The target is the tRNA threonylcarbamoyladenosine biosynthesis protein TsaE from Planctomycetota.

Target sequence: MNETDTVYEMRDLADTAVWGRRLGCRLRTGSVVALIGPLGSGKTTLVKSIAAGAGVADPREVNSPTFVLVNEYEARRSGEVLHLYHIDAYRLRGHDDLEALGFEEMCERGAVLIEWADRVLELLPQDRLTMRLDPIGEYQRRFVCQAGGARADVLLNGLASDCLRPAEEDGTAR

Starting minibinder: MMSEEEYRARFRELSRQKRRAQRLARRLKREVAANGNDDSRRQYRAAKEELRSIRRQLRALLASR

Structure prediction before any mutation:
């Protein structure tokens, strides 16, 4: 098991959009991305960016499935179709609810993005990308990422080498 | 309007049906792998479609909560 905590800081919404699109283009069948953070932390905004990078035709229509619990999209890249499942776990009560949604089948058929994933975290595959989103300003976010296995490592490792420039230490008082 | 007791009873019933369908689908999958023919493949597809139908009902029940 390889536990890696990697921290990214997003200065604004543009940084988040770029980072999310880069993550999205790396999604594959079997990818699981667990998003954890308080209300207003930007989970759904990040999901929209991830969906855009994965190849969803109209990412503006990606909205939190709070009441329907799960939405499915087709993402198209280079002639291939990736099924993308977007789950809001806020209203889930535990293992039985997640199983009833068909979570195992979703993982076999496509990639799964889960908001409020702390509600079901112990039920998710160990090989997942876990992201904690912390608001650190009005449009500033800190993403703390933990890859739990080989699939998640591939998503994050390539991203870490090609992502936004680290916050430089110019003007260190800012 | 569905009571919490009725909801839980429906959830248990559908969950039981799902587990049976899962067991059947797994057995048929093994039969296709071991001795696949048109009949065994047809049975396996039917079992998967039944499982999918039960999952749709479970999702609708969860959403109605």
């Amino acid at each position: 098991m390889n536990e890696t905590d990697t921290v990214y800081e997003m200065r604004d919404l543009a940084d988040t959009a770029v980072w999310g699109r880069r993550l999205g283009c790396r999604l594959r069948t079997g990818s699981v991305v667990a998003l954890i953070g308080p209300l207003g932390s930007g989970k759904t905004t990040l999901v929209k960016s991830i969906a855009a990078g994965a190849g969803v035709a109209d990412p503006r229509e990606v909205n939190s499935p709070t009441f329907v619990l799960v939405n499915e999209y087709e993402a198209r890249r280079s002639g291939e179709v990736l099924h993308l499942y977007h789950i809001d776990a806020y209203r889930l009560r535990g293992h039985d609810d997640l199983e009833a949604l068909g979570f195992e089948e979703m993982c076999e058929r496509g990639a799964v993005l889960i908001e409020w994933a702390d509600r079901v975290l112990e039920l998710l595959p160990q090989d997942r990308l876990t992201m904690r989103l912390d608001p650190i300003g009005e449009y500033q976010r800190r993403f703390v990422c933990q890859a739990g296995g080989a699939r998640a490592d591939v998503l994050l490792n390539g991203l870490a080498s090609d992502c936004l420039r680290p916050a430089e230490e110019d003007g260190t008082a800012r | 309007m569905m009571s919490e007791e009725e909801y839980r009873a429906r959830f248990r019933e559908l969950s039981r049906q799902k587990r049976r369908a899962q067991r059947l689908a797994r057995r048929l999958k093994r039969e296709v792998a071991a001795n696949g023919n048109d009949d065994s493949r047809r049975q396996y597809r039917a079992a998967k479609e039944e499982l999918r139908s039960i999952r749709r009902q479970l999702r609708a029940l969860l959403a109605s909560r």

All the structures and effects we discuss come from computation, not from experiment.

## Mutant 1: positions 59 and 65

We begin with R to F at position 59 and R to E at position 65. The predicted call: worse than the starting design, our template for now.

In the template, R59 on the binder's second helix lies against the target's V70 and L101 and hydrogen-bonds to the L101 backbone. R65, the binder's last residue, hydrogen-bonds with the target's R91, rests on R93 despite their shared charge, and forms a salt bridge with D97. Phenylalanine cannot donate a side-chain hydrogen bond, and glutamate would repel D97. Either could matter, but the mutant has no reliable pose to inspect.

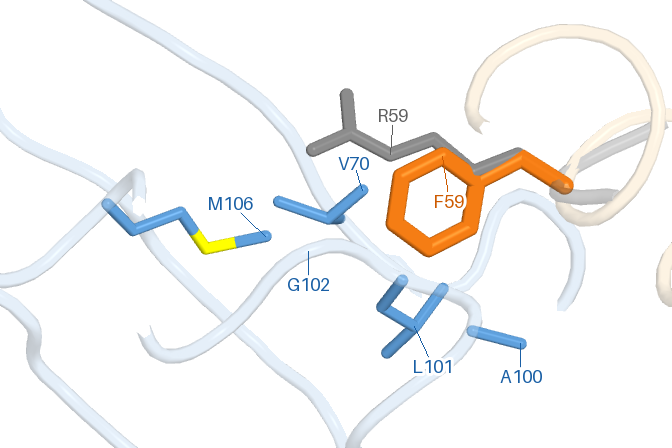
R to F at position 59, laid onto the template's pose, with the old side chain gray, the new one orange, and target residues including V70, L101 and M106 blue. Here and below, any dashes link polar atoms that lie close in one sampled model; the discussion ignores those that don't recur across predictions.

## Mutant 2: positions 4 and 59

E to P at position 4, with R to A at position 59, likely makes a looser binder than the template.

E4, early in the first helix, pairs with the target's R93. Proline has no charge to offer, and alanine is too short to replace the hydrogen bond from R59. The binder's placement becomes uncertain, and we cannot separate the two effects.

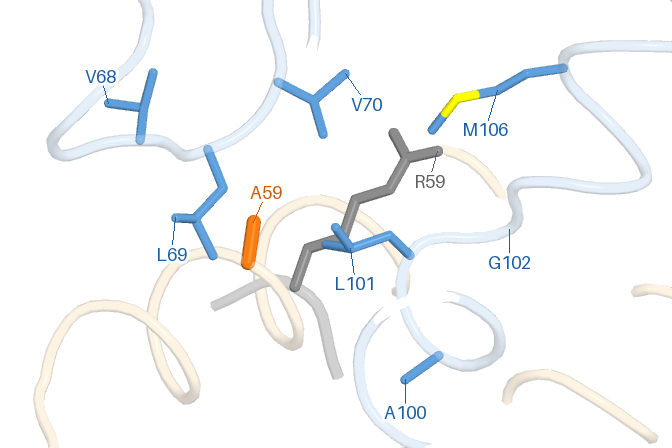
R to A at position 59, near the target's V68, L69, V70 and L101.

## Mutant 3: position 18

Given K to R at position 18, the binder is predicted to bind the target more readily.

On the first helix, K18 leans against the target's E99 and forms a salt bridge with it. R18 does the same, while elsewhere the binder's R52 loses its bridge to the target's E105. The contacts show no obvious gain, though arginine's broad, flat tip may meet the carboxylate more favorably. This mutant becomes the template.

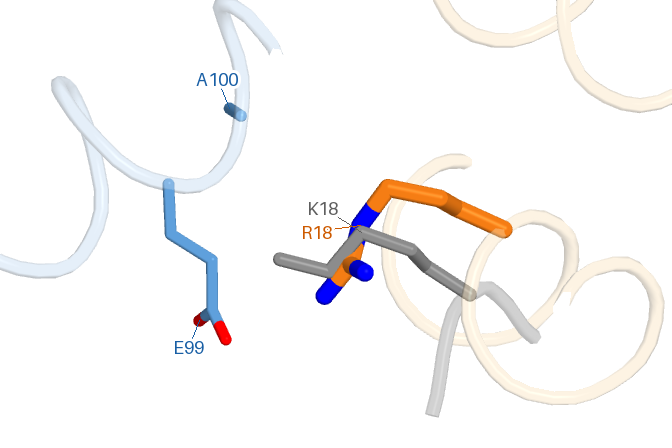
K to R at position 18, beside the target's E99 and A100.

## Mutant 4: positions 4 and 65

Swapped into the template, E to D at position 4 and R to F at position 65 severely impair predicted binding.

Aspartate keeps the charge that E4 presents to the target's R93, but with less reach. Phenylalanine removes the charge that R65 presents to D97. No dependable pose emerges, so shortening one link and removing the other both remain possible causes.

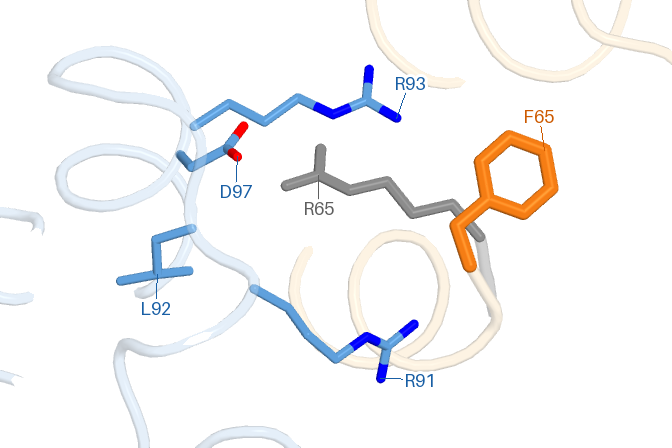
R to F at position 65, laid onto the template's pose by the target's R91, R93 and D97.

## Mutant 5: position 52

When R to F at position 52 is introduced, the modelled complex is about as tight as before.

In this template R52, on the second helix, has no lasting contact with the target, and neither does F52. Apparently little is given up and little gained. We keep the arginine.

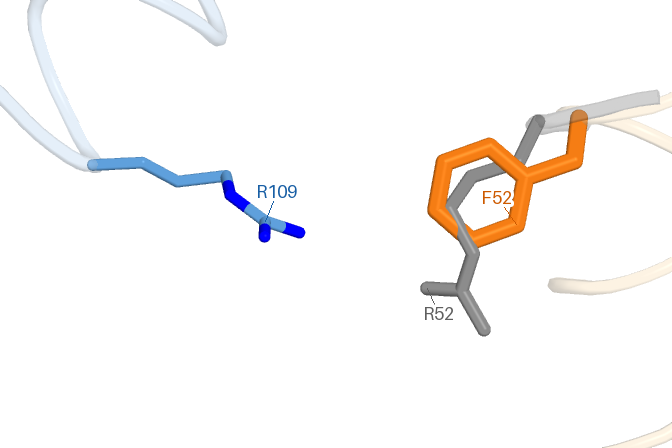
R to F at position 52, with the target's R109.

## Mutant 6: positions 59 and 63

The pairing of R to Q at position 59 and A to W at position 63 reduces predicted affinity.

Glutamine can donate a hydrogen bond, but may fall short of the target's L101 backbone, which R59 reaches. A63 only grazes the target's loop residues F67, V68, L69 and R91, and tryptophan adds considerable bulk there. Crowding is plausible, although the pose is too uncertain to confirm it.

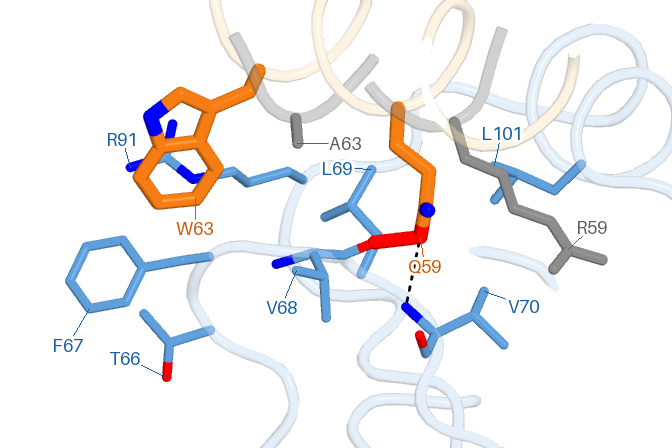
R to Q at position 59 and A to W at position 63, near the target's F67, V68, L69, R91 and L101.

## Mutant 7: positions 11 and 62

Now we take F to M at position 11 and L to M at position 62. The computed call: much worse.

F11 on the first helix covers the target's D96 and A100, while L62 on the second nestles against L69, D97 and L101. Methionine is also hydrophobic, but it is unbranched and flexible, and the mutant fails to settle into a clear pose. Shape may matter as much as greasiness at one or both sites.

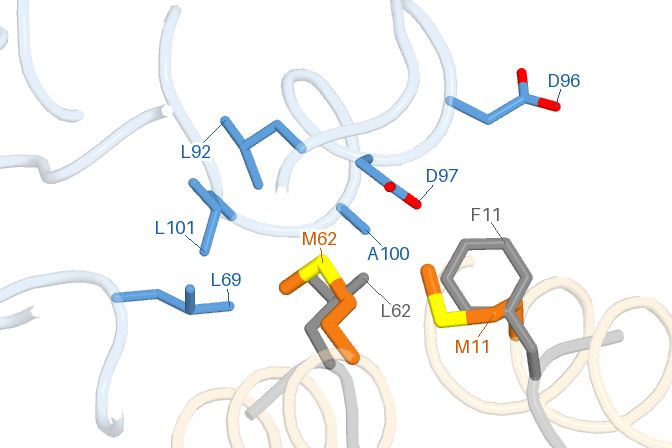
L to M at position 62 and F to M at position 11, among the target's L69, D96, D97, A100 and L101.

## Mutant 8: positions 4 and 11

E to I at position 4, together with F to K at position 11, is expected to loosen binding relative to the template.

I4 gives up the salt bridge to the target's R93 and finds no stable replacement. K11 trades the ring's packing on D96 and A100 for a salt bridge to the target's D97, and the binder's R18 now touches A100. The new charge pair, presumably exposed to water, does not seem to repay the combined losses.

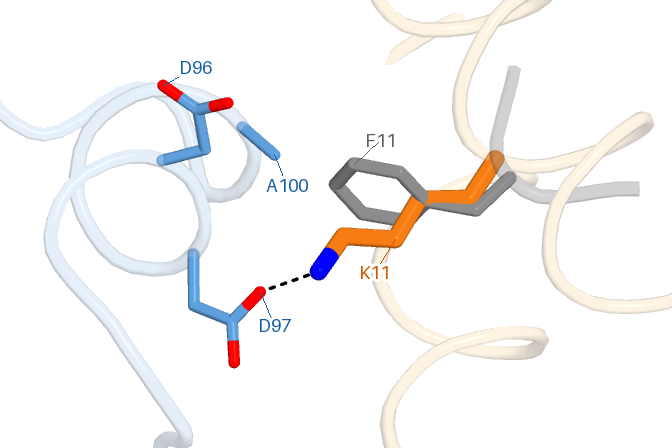
F to K at position 11, beside the target's D96, D97 and A100.

## Mutant 9: positions 4 and 58

Carrying E to I at position 4 and L to I at position 58, the binder is predicted to bind far less readily.

L58, on the second helix, sits against the target's A100. Isoleucine branches closer to the backbone and may fit that spot poorly. The link from position 4 to R93 is again removed, and this time there is no trustworthy pose, so we cannot assign the loss to either mutation.

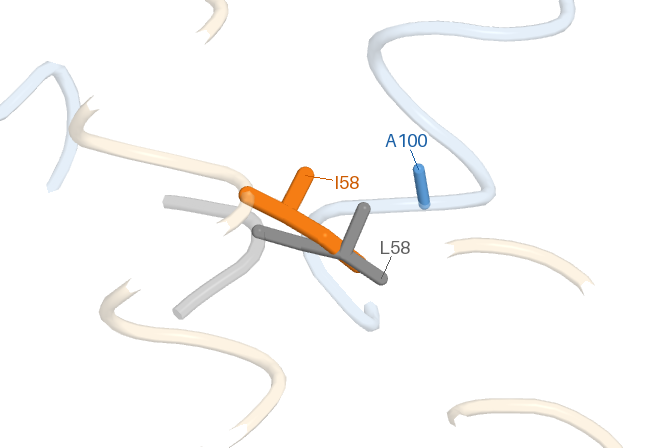
L to I at position 58, opposite the target's A100.

## Mutant 10: positions 4 and 62

Put into the template, E to W at position 4 and L to E at position 62 greatly impair modelled binding.

Tryptophan cannot form the salt bridge to the target's R93. Glutamate at 62 would bring a negative charge between the target's L69 and L101 and next to its acidic D97. That looks costly, but it is an inference from the template, because the mutant's own placement is unresolved.

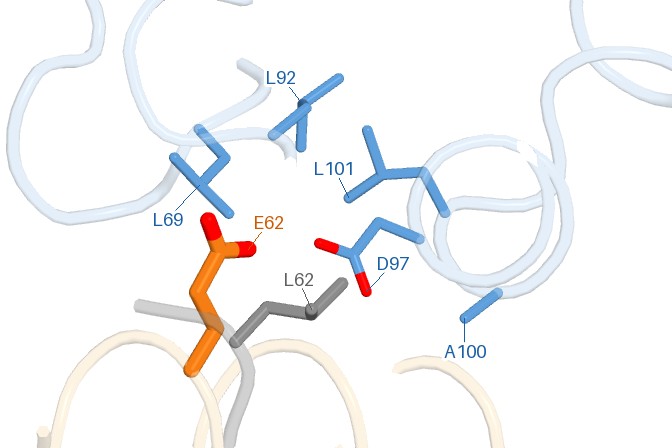
L to E at position 62, laid onto the template's pose near the target's L69, D97 and L101.

## Mutant 11: positions 59 and 63

When R to M at position 59 and A to F at position 63 are introduced, the predicted complex is much weaker.

Methionine resembles the stalk of R59 but lacks the tip that bonds to the target's L101 backbone. Phenylalanine, like tryptophan earlier, puts a ring where alanine just brushes the loop from F67 to L69. Once more the pose is unreliable, and crowding is only a candidate explanation.

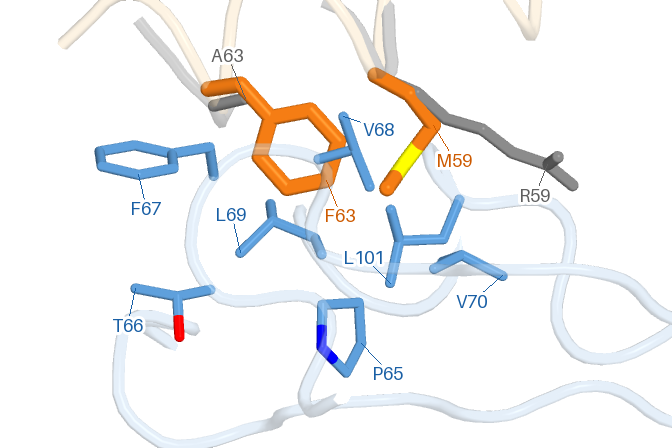
R to M at position 59 and A to F at position 63, laid onto the template's pose by the target's F67, V68, L69 and L101.

## Mutant 12: position 59

The R to K substitution at position 59 sharply reduces predicted affinity.

Here a single mutation is responsible. Lysine keeps the positive charge, yet the binder no longer docks convincingly, so charge alone is not enough. Perhaps lysine cannot reproduce arginine's hydrogen bond to the target's L101 backbone, and leaves a charge poorly satisfied beside nonpolar residues.

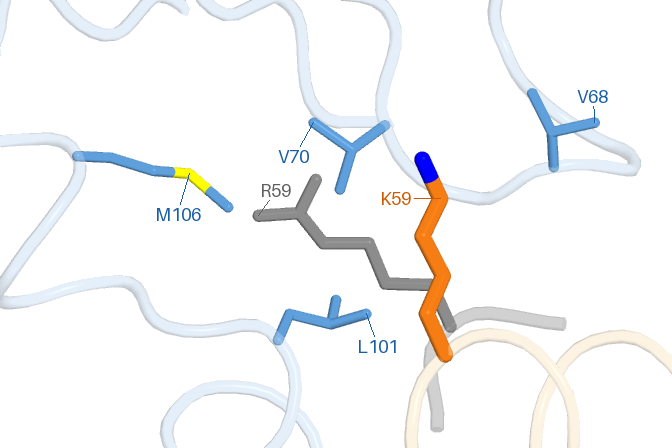
R to K at position 59, near the target's V68, V70, L101 and M106.

## Mutant 13: positions 52 and 55

Next come R to F at position 52 and R to F at position 55. The predicted call: much better.

R55, on the second helix, lies over the target's G102 and pairs with E105. F55 surrenders that salt bridge but spreads across A100, L101, G102 and E105. Glycine has no side chain, so it leaves room for a flat ring to approach the backbone. F52, previously out of contact, now rests against the target's R109.

Nearby, the target's E105 gains a hydrogen bond from the binder's Q22, a salt bridge from R26 and packing from L51. The bridge from E4 to the target's R93 disappears, so it is evidently dispensable here. Since F52 alone made no difference, F55 probably drives the gain, by itself or in cooperation with F52. We carry both forward.

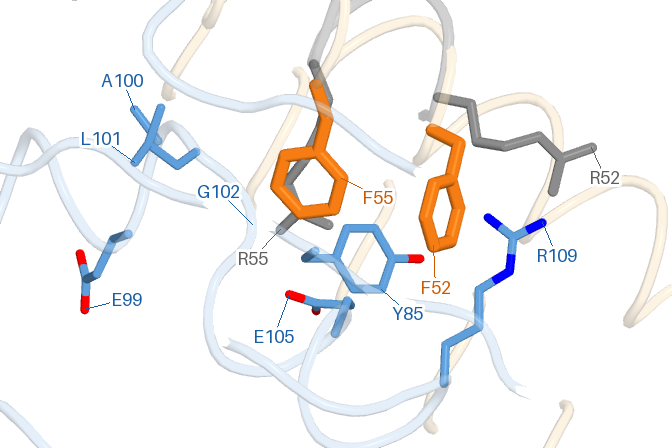
R to F at positions 55 and 52, against the target's A100, L101, G102, E105 and R109.

## Mutant 14: positions 11 and 62

F to Y at position 11, with L to F at position 62, likely makes a much looser binder than our new template.

Tyrosine adds a hydroxyl to the ring that covers the target's D96 and A100. Phenylalanine asks for more room than L62 occupies among L69, D97 and L101. Either site may be too snug, though no credible pose is available to tell us which.

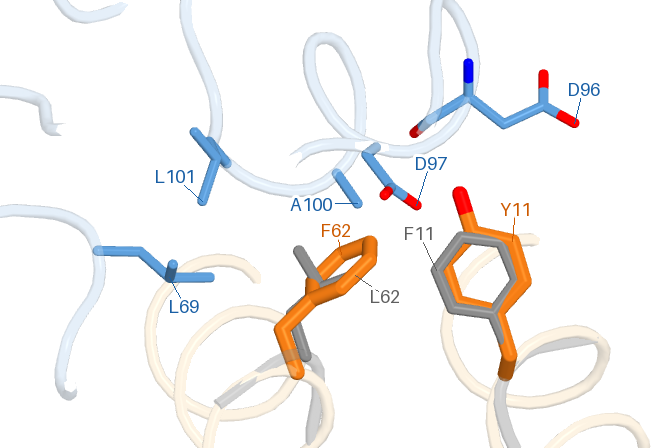
L to F at position 62 and F to Y at position 11, laid onto the template's pose near the target's L69, D96, D97 and A100.

## Mutant 15: positions 52 and 65

With F to Q at position 52 and R to F at position 65, the binder is expected to bind far less readily.

Glutamine removes the ring lying against the target's R109, and phenylalanine at 65 again forfeits the charge that pairs with D97. The binding arrangement becomes uncertain. Suspicion of position 65 grows, but the loss of F52 could contribute too.

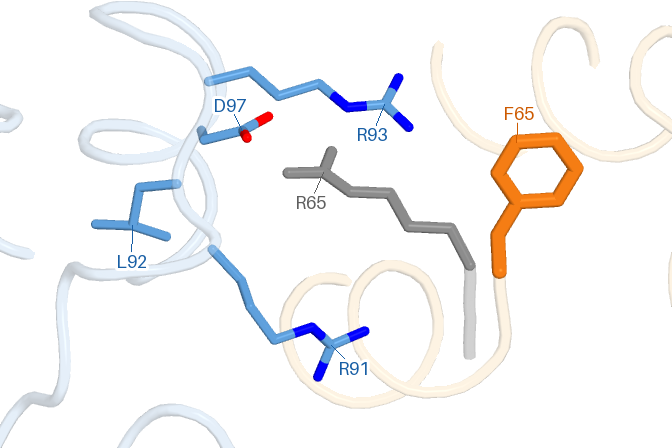
R to F at position 65, laid onto the template's pose beside the target's R91, R93 and D97.

## Mutant 16: positions 59 and 62

Swapped into the template, R to A at position 59 and L to I at position 62 boost predicted binding.

A59 loses the hydrogen bond to the target's L101 and only skims V68, L69 and L101. I62 keeps the packing on L69 and D97 but lets go of L101. The gains appear elsewhere: the binder's F52 reaches the target's Y85, and its R56 forms a salt bridge with E72, although that puts R56 near the like-charged R109.

Removing a long side chain may let the second helix settle differently. Recall that alanine at 59 was part of a worse mutant earlier, with proline at 4 and before the rings at 52 and 55, so its value may depend on context. Both mutations enter the template, with the credit undivided.

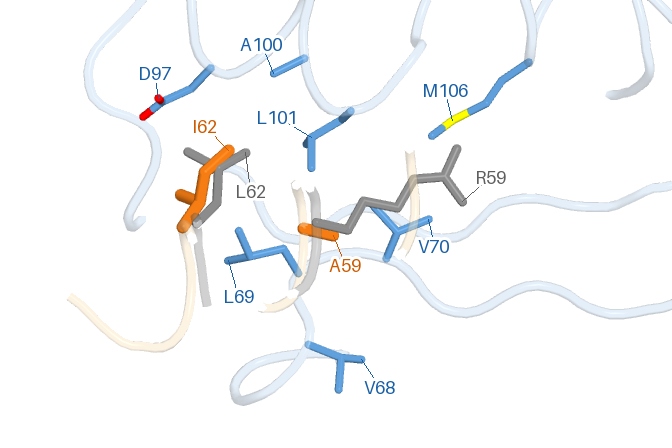
L to I at position 62 and R to A at position 59, near the target's V68, L69, D97 and L101.

## Mutant 17: positions 63 and 65

When A to L at position 63 and R to E at position 65 are introduced, the computed complex is much weaker.

A63 now sits against the target's L69, and its backbone hydrogen-bonds to R91. L63 keeps both interactions and adds packing on F67, V68 and R91. E65 turns the repulsion with the target's R93 into a salt bridge, but loses the bridge to D97 and the hydrogen bond to the R91 backbone. The binder's R56 also moves away from E72 and R109. Locally attractive contacts may thus come at the expense of how the whole helix sits.

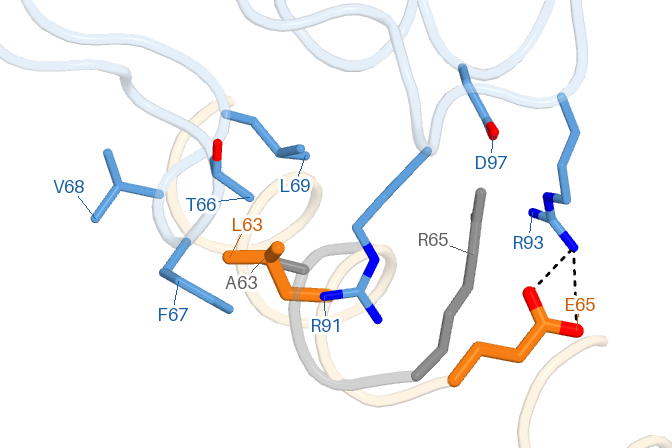
A to L at position 63 and R to E at position 65, among the target's F67, L69, R91, R93 and D97.

## Mutant 18: positions 48 and 57

The combination of K to M at position 48 and Q to K at position 57 enhances predicted affinity.

Both positions are on the second helix, and neither holds a persistent contact with the target before or after. The contacts therefore do not explain the gain; an indirect effect on the helix is possible. We keep both.

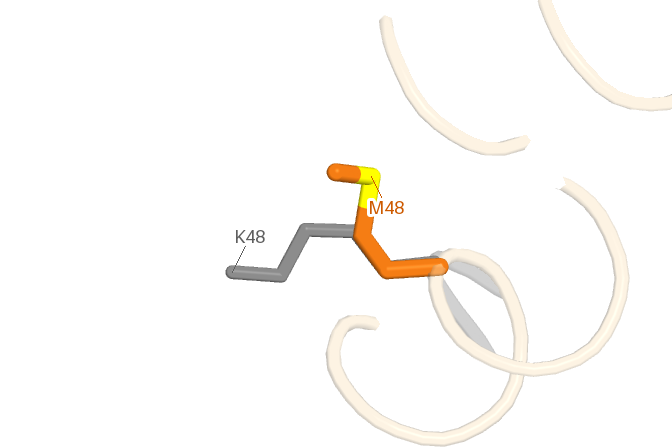
K to M at position 48, with no target residue close enough to draw.

## What the target wants

That last mutant is the best overall, with a confidently modelled interface and predicted binding far better than the start. It carries R18, M48, F52, F55, K57, A59 and I62.

Final minibinder: MMSEEEYRARFRELSRQRRRAQRLARRLKREVAANGNDDSRRQYRAAMEELFSIFRKLAALIASR

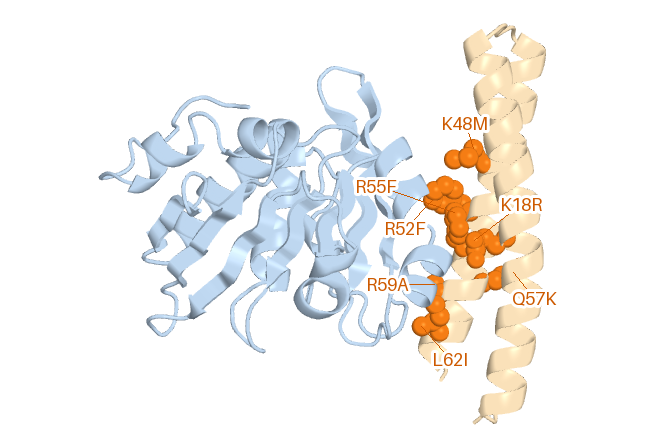
The final complex, with the target pale blue, the binder pale orange, and side chains that differ from the start as orange spheres.

The predictions favor a hydrophobic center. The binder's F11 and L58 cover the target's A100, F55 lies across A100 to G102 and E105, and F52 meets Y85, E105, M106 and R109. The largest gain comes with aromatic rings at 52 and 55 together. Further along, a compact, branched I62, paired with a small A59, suits the surface around the target's L69.

Around that center, they favor positive side chains facing the target's acids: R18 to E99, R26 to E104 and E105, K29 to E108, R56 to E72, and R65 to D97. The binder's Q22 adds a hydrogen bond to E105, while A63 and R65 hold the target's R91.

They weigh against lysine at 59, the one loss tied to a single mutation. On the less certain evidence of paired mutations, they also discourage replacing F11, L58 or R65, enlarging A63, and putting a flexible, acidic or aromatic side chain at 62. Across these models, a well-fitting shape appears to matter more than simply adding a salt bridge.